# Side-chain swaps in a minibinder for an LprI domain protein

The target is the lysozyme inhibitor LprI N-terminal domain-containing protein from Rhodobacterales.

Target sequence: MTAEKLVCDNKTLSDLDGELGRIYRLIMHGKNASIADKKILKASQRGWIKGRNDCWKSVSELTCILSSYVVRISELRIGYVDARKIKETNLSYGPIGLTCEGTKEQFWITQLHTNERFATVIGGSYIFVLSQVPTASGVKYQSQTDDVRASLWIKADVTVFQIRDGIAWNCTTFSP

Starting binder: SLEKELEDDEFTEEEFAEILEFMLEELEKSKKSGGNKVIFKILLREFPYLLIYLIDYYRRNGRR

Folding the sequences together gives this model.
């Protein structure tokens, strides 16, 4: 099935497509990105579309497309201040900075409030796409696959971030 | 849709060359002291997508 049809037929993907379009247009019509930066983004966004359309080659086309949208929205929000403009209701929030006791790496959290809720954690060489899971307190996300296991647990005073079987780090959040 | 907007406004070969030249210049500035680290990180993030577009562009237009 083509990527366009999968996006059209899936509510979560359709909502993510709309959000990506909204963010892209905020950047392109905004004042903070230069003319040259906008030209680069236009070209790279075409490359992103081609990459999304190649998801049929992966084990799960649907998972590949979903991750592509969630990661791209996160990248644009991290890279372009105009992408972060608030309106009454947003599907995406952040980035939130994450500083962890066990590493010097700067991580960034972006949250997606689609029907299924997601978060990304991006920093260094890591890109994690996490799904919200039930928790007794705060908000918790974890990866859906064993290959790229990670968990993020956001509580009132601390955020706990763990990669695979490594030590869980206590982290603080900040707004950039 | 955004995909349709981008289909209707494709770069000419000359315009794409200008984008690549600008990116190389900004990367060169960023390697030197006083470079804009924000722009450098953006360029590194965007580069894999640009490469995908470049390869696809030449497959569609460079088979002469």

All structures and binding outcomes here are computed rather than measured.

## Round 1: L50V

The binder's Leu50, in helix 3, rests on target Ala43 and Ser44. Does L50V hurt binding?

Prediction: No, it helps, and this variant becomes the incumbent. Valine keeps both contacts, so they don't explain the gain; a shorter side chain may simply fit better.

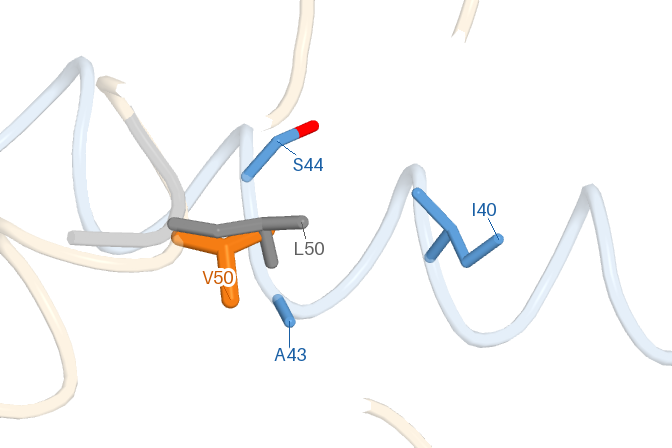
L50V beside target Ile40, Ala43 and Ser44, with the old side chain gray, the new one orange and target residues blue. These views use one predicted model apiece and draw its polar contacts as dashes; the discussion ignores those that don't recur across predictions.

## Round 2: E3P and R45Y

The binder's Glu3, in helix 1, touches target Glu4 and Ile49 and pairs with Arg52, while its Arg45 meets target Glu75. With E3P and R45Y, does binding drop?

Prediction: Yes, it drops sharply, and no reliable pose emerges. Proline may disturb the helix, and tyrosine removes a positive charge beside Glu75, but neither swap is tested alone.

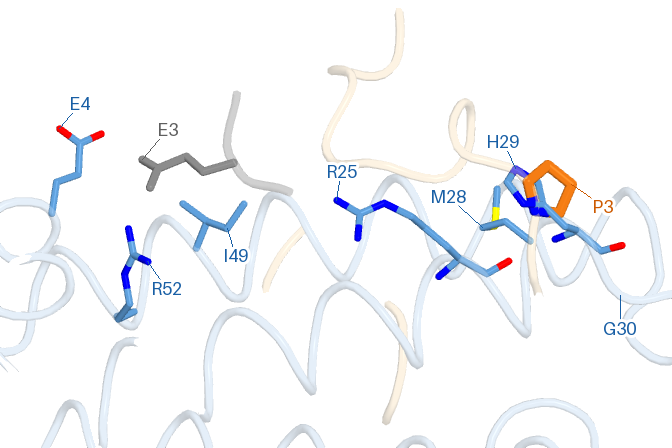
E3P laid onto the earlier pose, near target Glu4, Ile49 and Arg52.

## Round 3: E5L and K41R

The binder's Glu5 forms a salt bridge with target Arg25; its Lys41 has no steady partner. Would E5L with K41R compromise the hold?

Prediction: Unlikely; the hold probably tightens, and both swaps are kept. Leu5 lies against target Gly21, Tyr24 and Arg25, while Arg41 grazes Glu105 and Gly124. Added nonpolar packing may outweigh the lost bridge, though the credit cannot be divided.

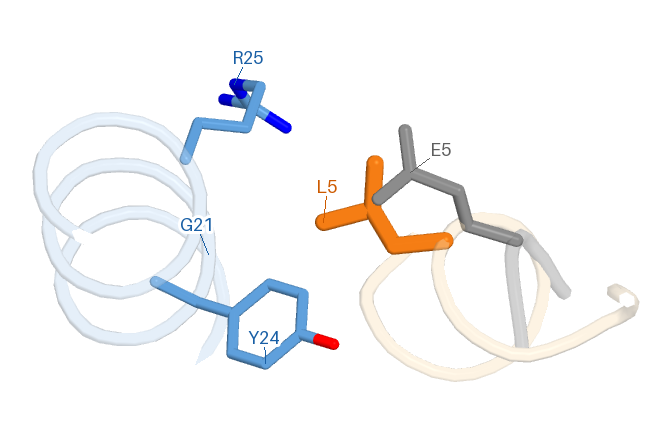
E5L beside target Gly21, Tyr24 and Arg25.

## Round 4: E26K

The binder's Glu26, in helix 2, makes no lasting target contact. How does E26K fare against the incumbent?

Prediction: It fares better and takes over. Lys26 forms a salt bridge with target Asp37, so matching that negative charge probably helps. Binder Asn36 also gains contacts with target Gln106 and Trp108.

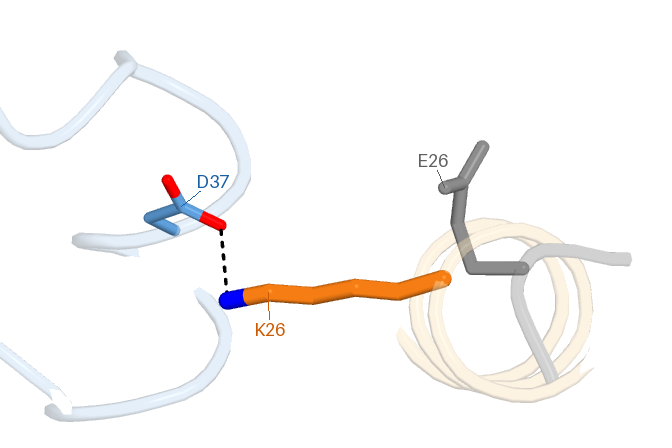
E26K beside target Asp37.

## Round 5: Y53E

The binder's Tyr53, in helix 3, covers target Ala43 and Arg46 and hydrogen-bonds to the latter. Does Y53E hurt binding?

Prediction: Yes, it hurts. Glutamate still touches Arg46 and pairs with target Lys50, but loses Ala43 and the hydrogen bond. The new bridge apparently cannot replace the ring.

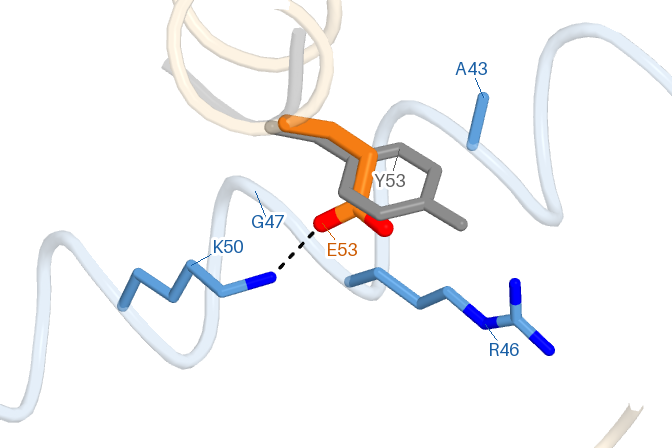
Y53E among target Ala43, Arg46 and Lys50.

## Round 6: L5W

The binder's Leu5 sits against target Gly21, Tyr24 and Arg25. Judging L5W, does binding drop?

Prediction: Yes, it drops. Tryptophan meets target Tyr24 and Gln45, while binder Leu2 loses both. The large ring seems to displace its neighbour.

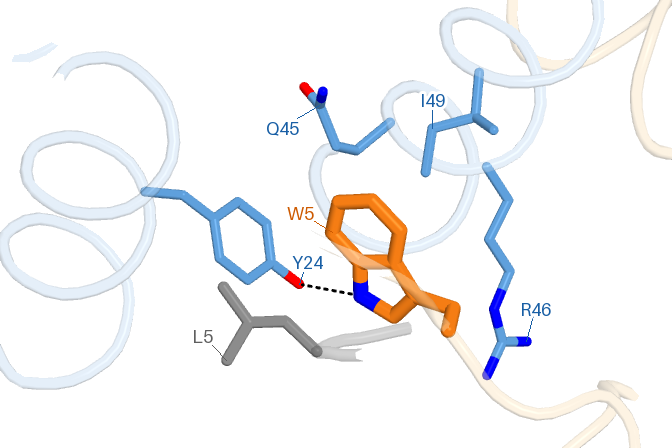
L5W near target Tyr24 and Gln45, with the old binder laid onto the new pose.

## Round 7: V38I and Y53E

The binder's Val38 touches target Ile78 and Trp108; its Tyr53 touches target Ala43 and Arg46. Would V38I with Y53E compromise the hold?

Prediction: Yes, it likely would. Ile38 additionally reaches target Ile122, and Glu53 again trades Ala43 for Lys50. Y53E is unfavorable alone, so isoleucine may be harmless, but it doesn't rescue the pair.

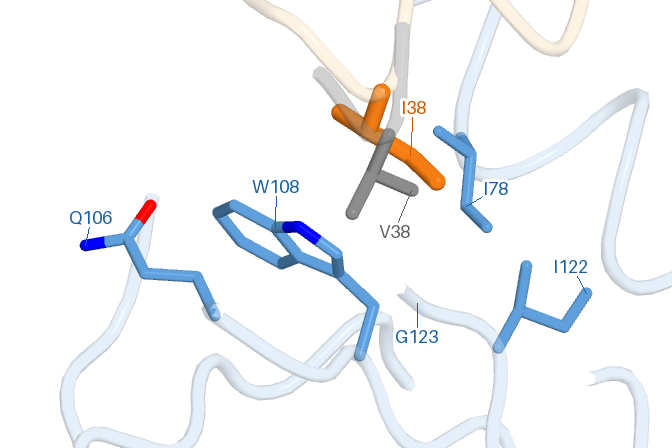
V38I near target Ile78, Trp108 and Ile122.

## Round 8: L2T

The binder's Leu2 nestles among target Leu20, Tyr24, Gln45, Trp48 and Ile49. How does L2T compare with the incumbent?

Prediction: It fares worse. Threonine gives up that packing for a hydrogen bond to target Asp17. This largely hydrophobic pocket probably needs a larger, nonpolar occupant.

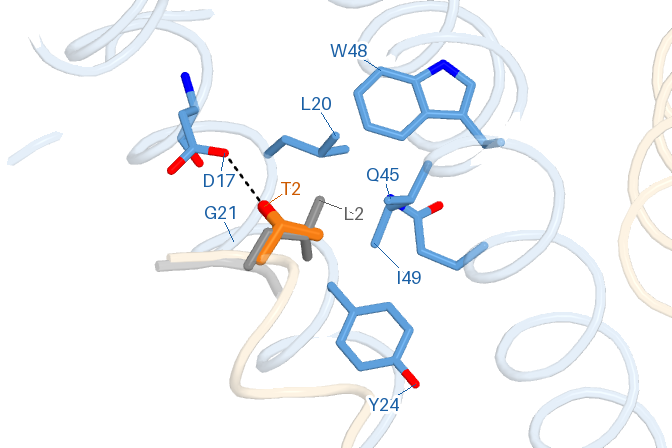
L2T with target Asp17, Leu20, Tyr24, Trp48 and Ile49.

## Round 9: R41I

In the incumbent, binder Arg41 lies along target Ser125, Tyr126 and Ile127 and hydrogen-bonds to the backbone from Gly124 to Tyr126. Does R41I hurt binding?

Prediction: Yes, binding suffers. Isoleucine touches only Gly124. It lacks arginine's reach and hydrogen-bond donors, which this exposed backbone appears to reward.

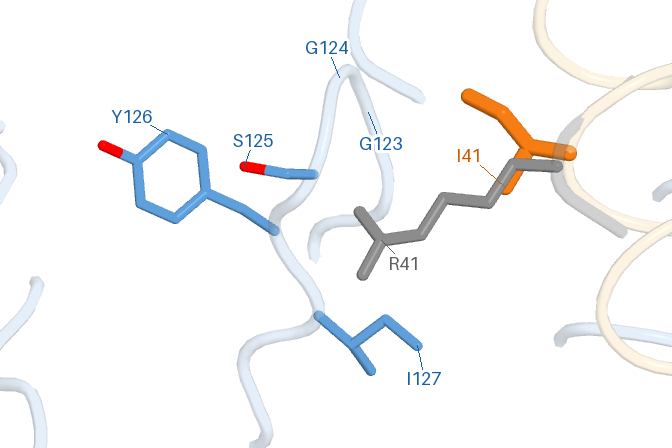
R41I beside target Gly124 through Ile127.

## Round 10: S1L and V38T

The binder's Ser1 brushes target Asp17, and its Val38 leans on target Ile78 and Trp108. With S1L and V38T, does binding drop?

Prediction: Yes, it drops. Leu1 contacts target Glu4 and Cys8, and Thr38 keeps both partners while hydrogen-bonding to Trp108. However, binder Leu2 loses target Tyr24 and binder Ile39 loses Trp108. Either swap could be responsible.

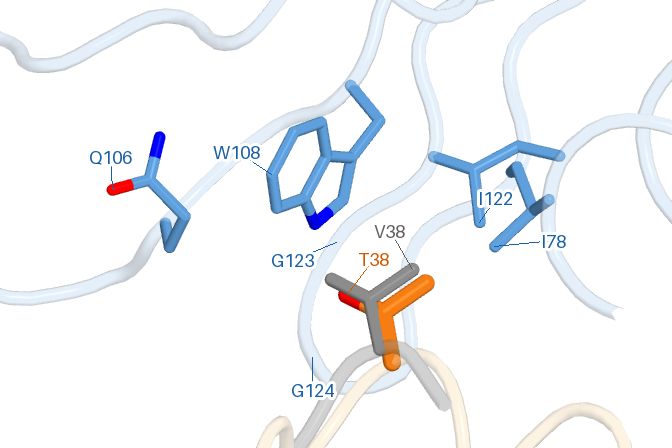
V38T near target Ile78, Gln106 and Trp108.

## Round 11: L2R and K26N

The binder's Leu2 fills the pocket around target Tyr24 and Trp48, and its Lys26 pairs with target Asp37. Would L2R with K26N compromise the hold?

Prediction: Yes, probably severely, leaving no trustworthy pose. A charge in the nonpolar pocket and removal of the bridging lysine are both plausible causes.

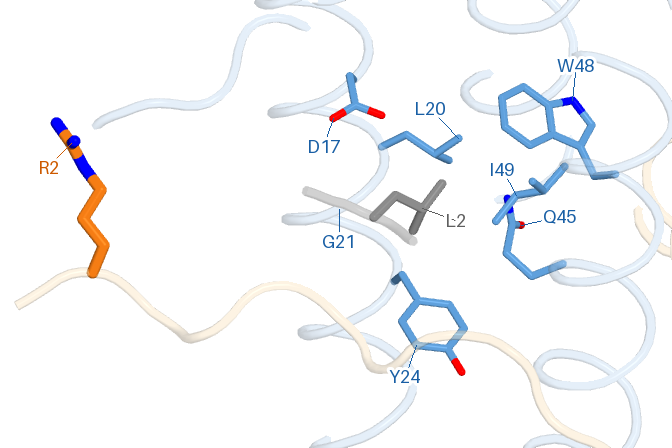
L2R laid onto the earlier pose, among target Leu20, Tyr24, Trp48 and Ile49.

## Round 12: F11W and F22V

The binder's loop residue Phe11 contacts target Lys39, Lys42 and Ala43; its Phe22 contacts target Ala36 and Ile40. How does F11W with F22V fare?

Prediction: It fares far worse. Trp11 retains only Ala43, while Val22 keeps both partners with a smaller side chain. Poorer packing at either position could explain the loss.

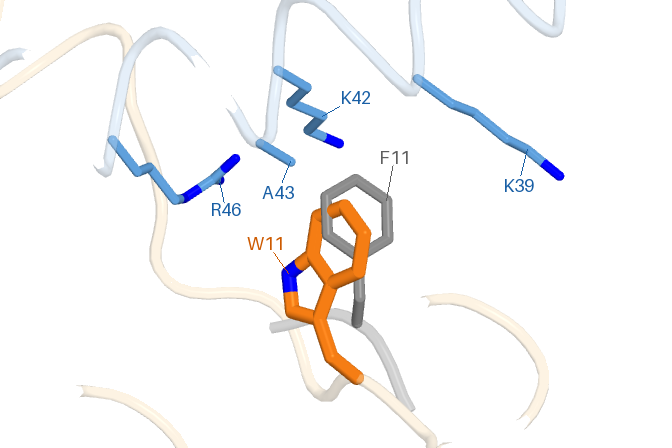
F11W near target Lys39, Lys42 and Ala43.

## Round 13: Y49F

The binder's Tyr49 sits among target Ser44, Trp48, Arg72 and Glu75, hydrogen-bonding to Glu75. Does Y49F hurt binding?

Prediction: Yes, it hurts. Phenylalanine keeps most of the packing and adds target Gly47, but loses Glu75. The hydroxyl's hydrogen bond therefore seems valuable.

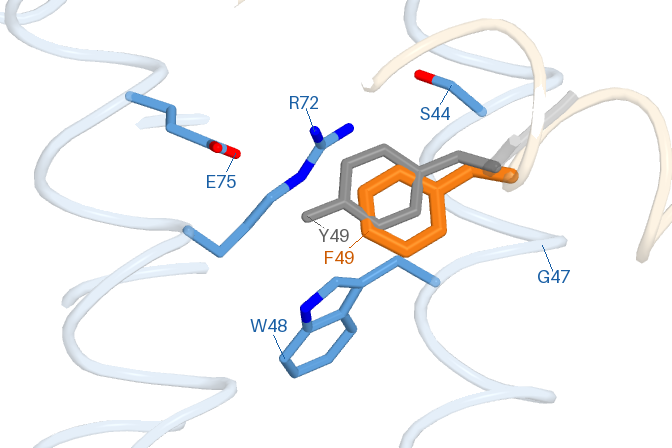
Y49F among target Ser44, Trp48, Arg72 and Glu75.

## Round 14: E46Y

The binder's Glu46, in helix 3, hydrogen-bonds to target Ser44 and pairs with Arg72, despite the like charge of nearby Glu75. Judging E46Y, does binding drop?

Prediction: Yes, it drops steeply. Tyrosine merely rests on Ser44. Losing both polar links is the likely cause, perhaps compounded by bulk.

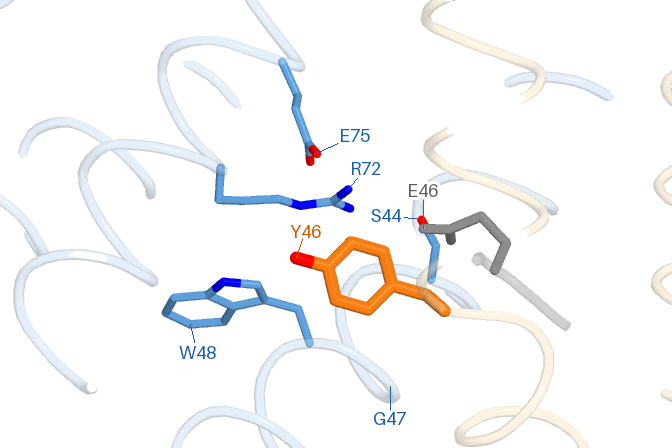
E46Y near target Ser44, Arg72 and Glu75, with the old binder laid onto the new pose.

## Round 15: E46I

The incumbent's Glu46 links target Ser44 and Arg72. Would E46I compromise the hold?

Prediction: Yes, probably by a wide margin. Isoleucine only skims target Ile40, Ser44, Arg72 and Glu75. With two different uncharged replacements faring so poorly, the carboxylate itself appears important.

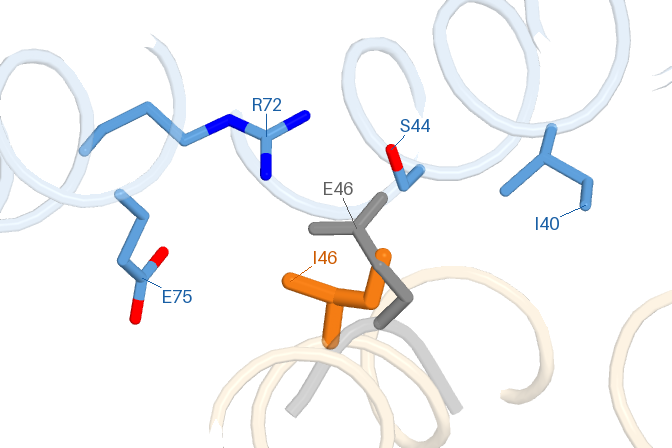
E46I among target Ile40, Ser44, Arg72 and Glu75.

## Round 16: E10Q

The binder's loop residue Glu10 lightly touches target Arg46. How does E10Q compare with the incumbent?

Prediction: It fares worse. Glutamine makes the same faint contact, so the contacts offer no explanation. Longer-range attraction to this positively charged helix may be lost.

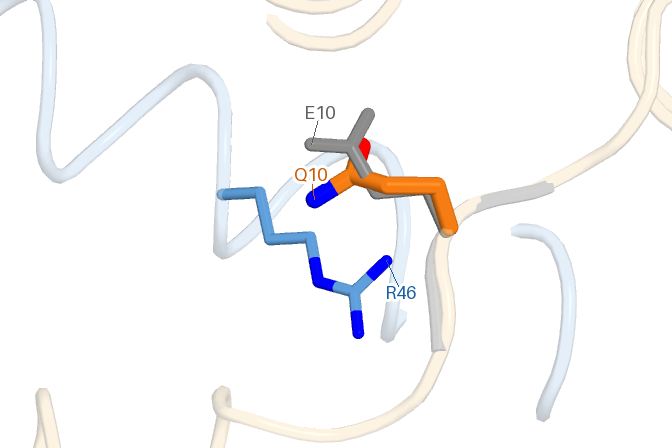
E10Q near target Arg46.

## Round 17: E3H

The binder's Glu3 touches target Ile49 and pairs with Arg52, but also sits against the like-charged Glu4. Does E3H hurt binding?

Prediction: No, binding is essentially unchanged, and the incumbent stays. Histidine only grazes Glu4. Relief from repulsion may offset the lost bridge and packing.

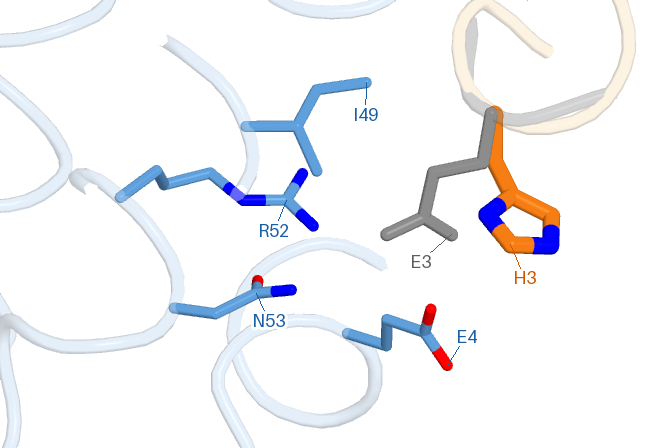
E3H near target Glu4, Ile49 and Arg52.

## Round 18: E7R and I42V

The binder's Glu7 brushes target Arg46, and its Ile42 contacts target Glu75, Ile78 and Ile122. With E7R and I42V, does binding drop?

Prediction: No, it holds about steady, and neither swap is kept. Arg7 has no stable partner, and Val42 loses only Ile122. The lost contacts may be minor, or opposing effects may cancel.

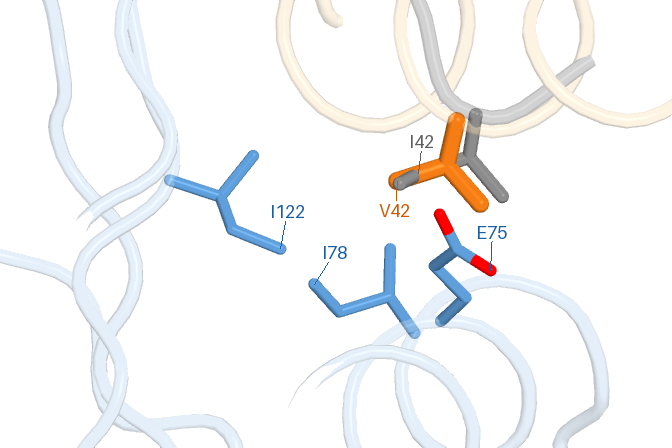
I42V beside target Glu75, Ile78 and Ile122.

## The best design

The incumbent from round 4 carries E5L, E26K, K41R and L50V. It is predicted to bind far better than the start, with a confidently modelled interface.

Final binder: SLEKLLEDDEFTEEEFAEILEFMLEKLEKSKKSGGNKVIFRILLREFPYVLIYLIDYYRRNGRR

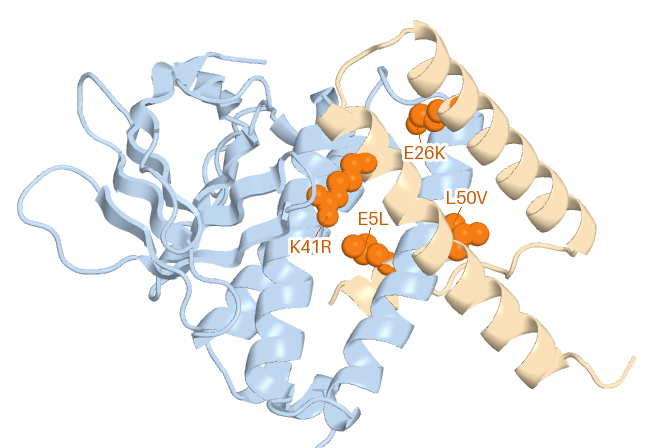
The final complex, with the target pale blue, the binder pale orange and the changed side chains as orange spheres.

## What this target wants

The predictions favor a polar core on binder helix 3: Glu46 for target Ser44 and Arg72, and Tyr49 for target Glu75. Nearby, they favor compact Val50 against target Ala43 and Ser44, the Tyr53 ring on target Arg46, and Arg41 reaching the target backbone around Ser125.

On binder helix 1, they favor leucines at positions 2 and 5 around target Tyr24. Charge should complement the target, with binder Lys26 facing Asp37 and binder Glu10 near Arg46. Binder Phe11 and Phe22 are worth retaining, although they are only tested together. Position 3 tolerates histidine, and positions 7 and 42 tolerate one joint change.

The predictions argue against removing the carboxylate at binder position 46 or the hydroxyl at 49, putting a polar residue at 2, crowding position 5 with tryptophan, or trading the ring at 53 for a salt bridge.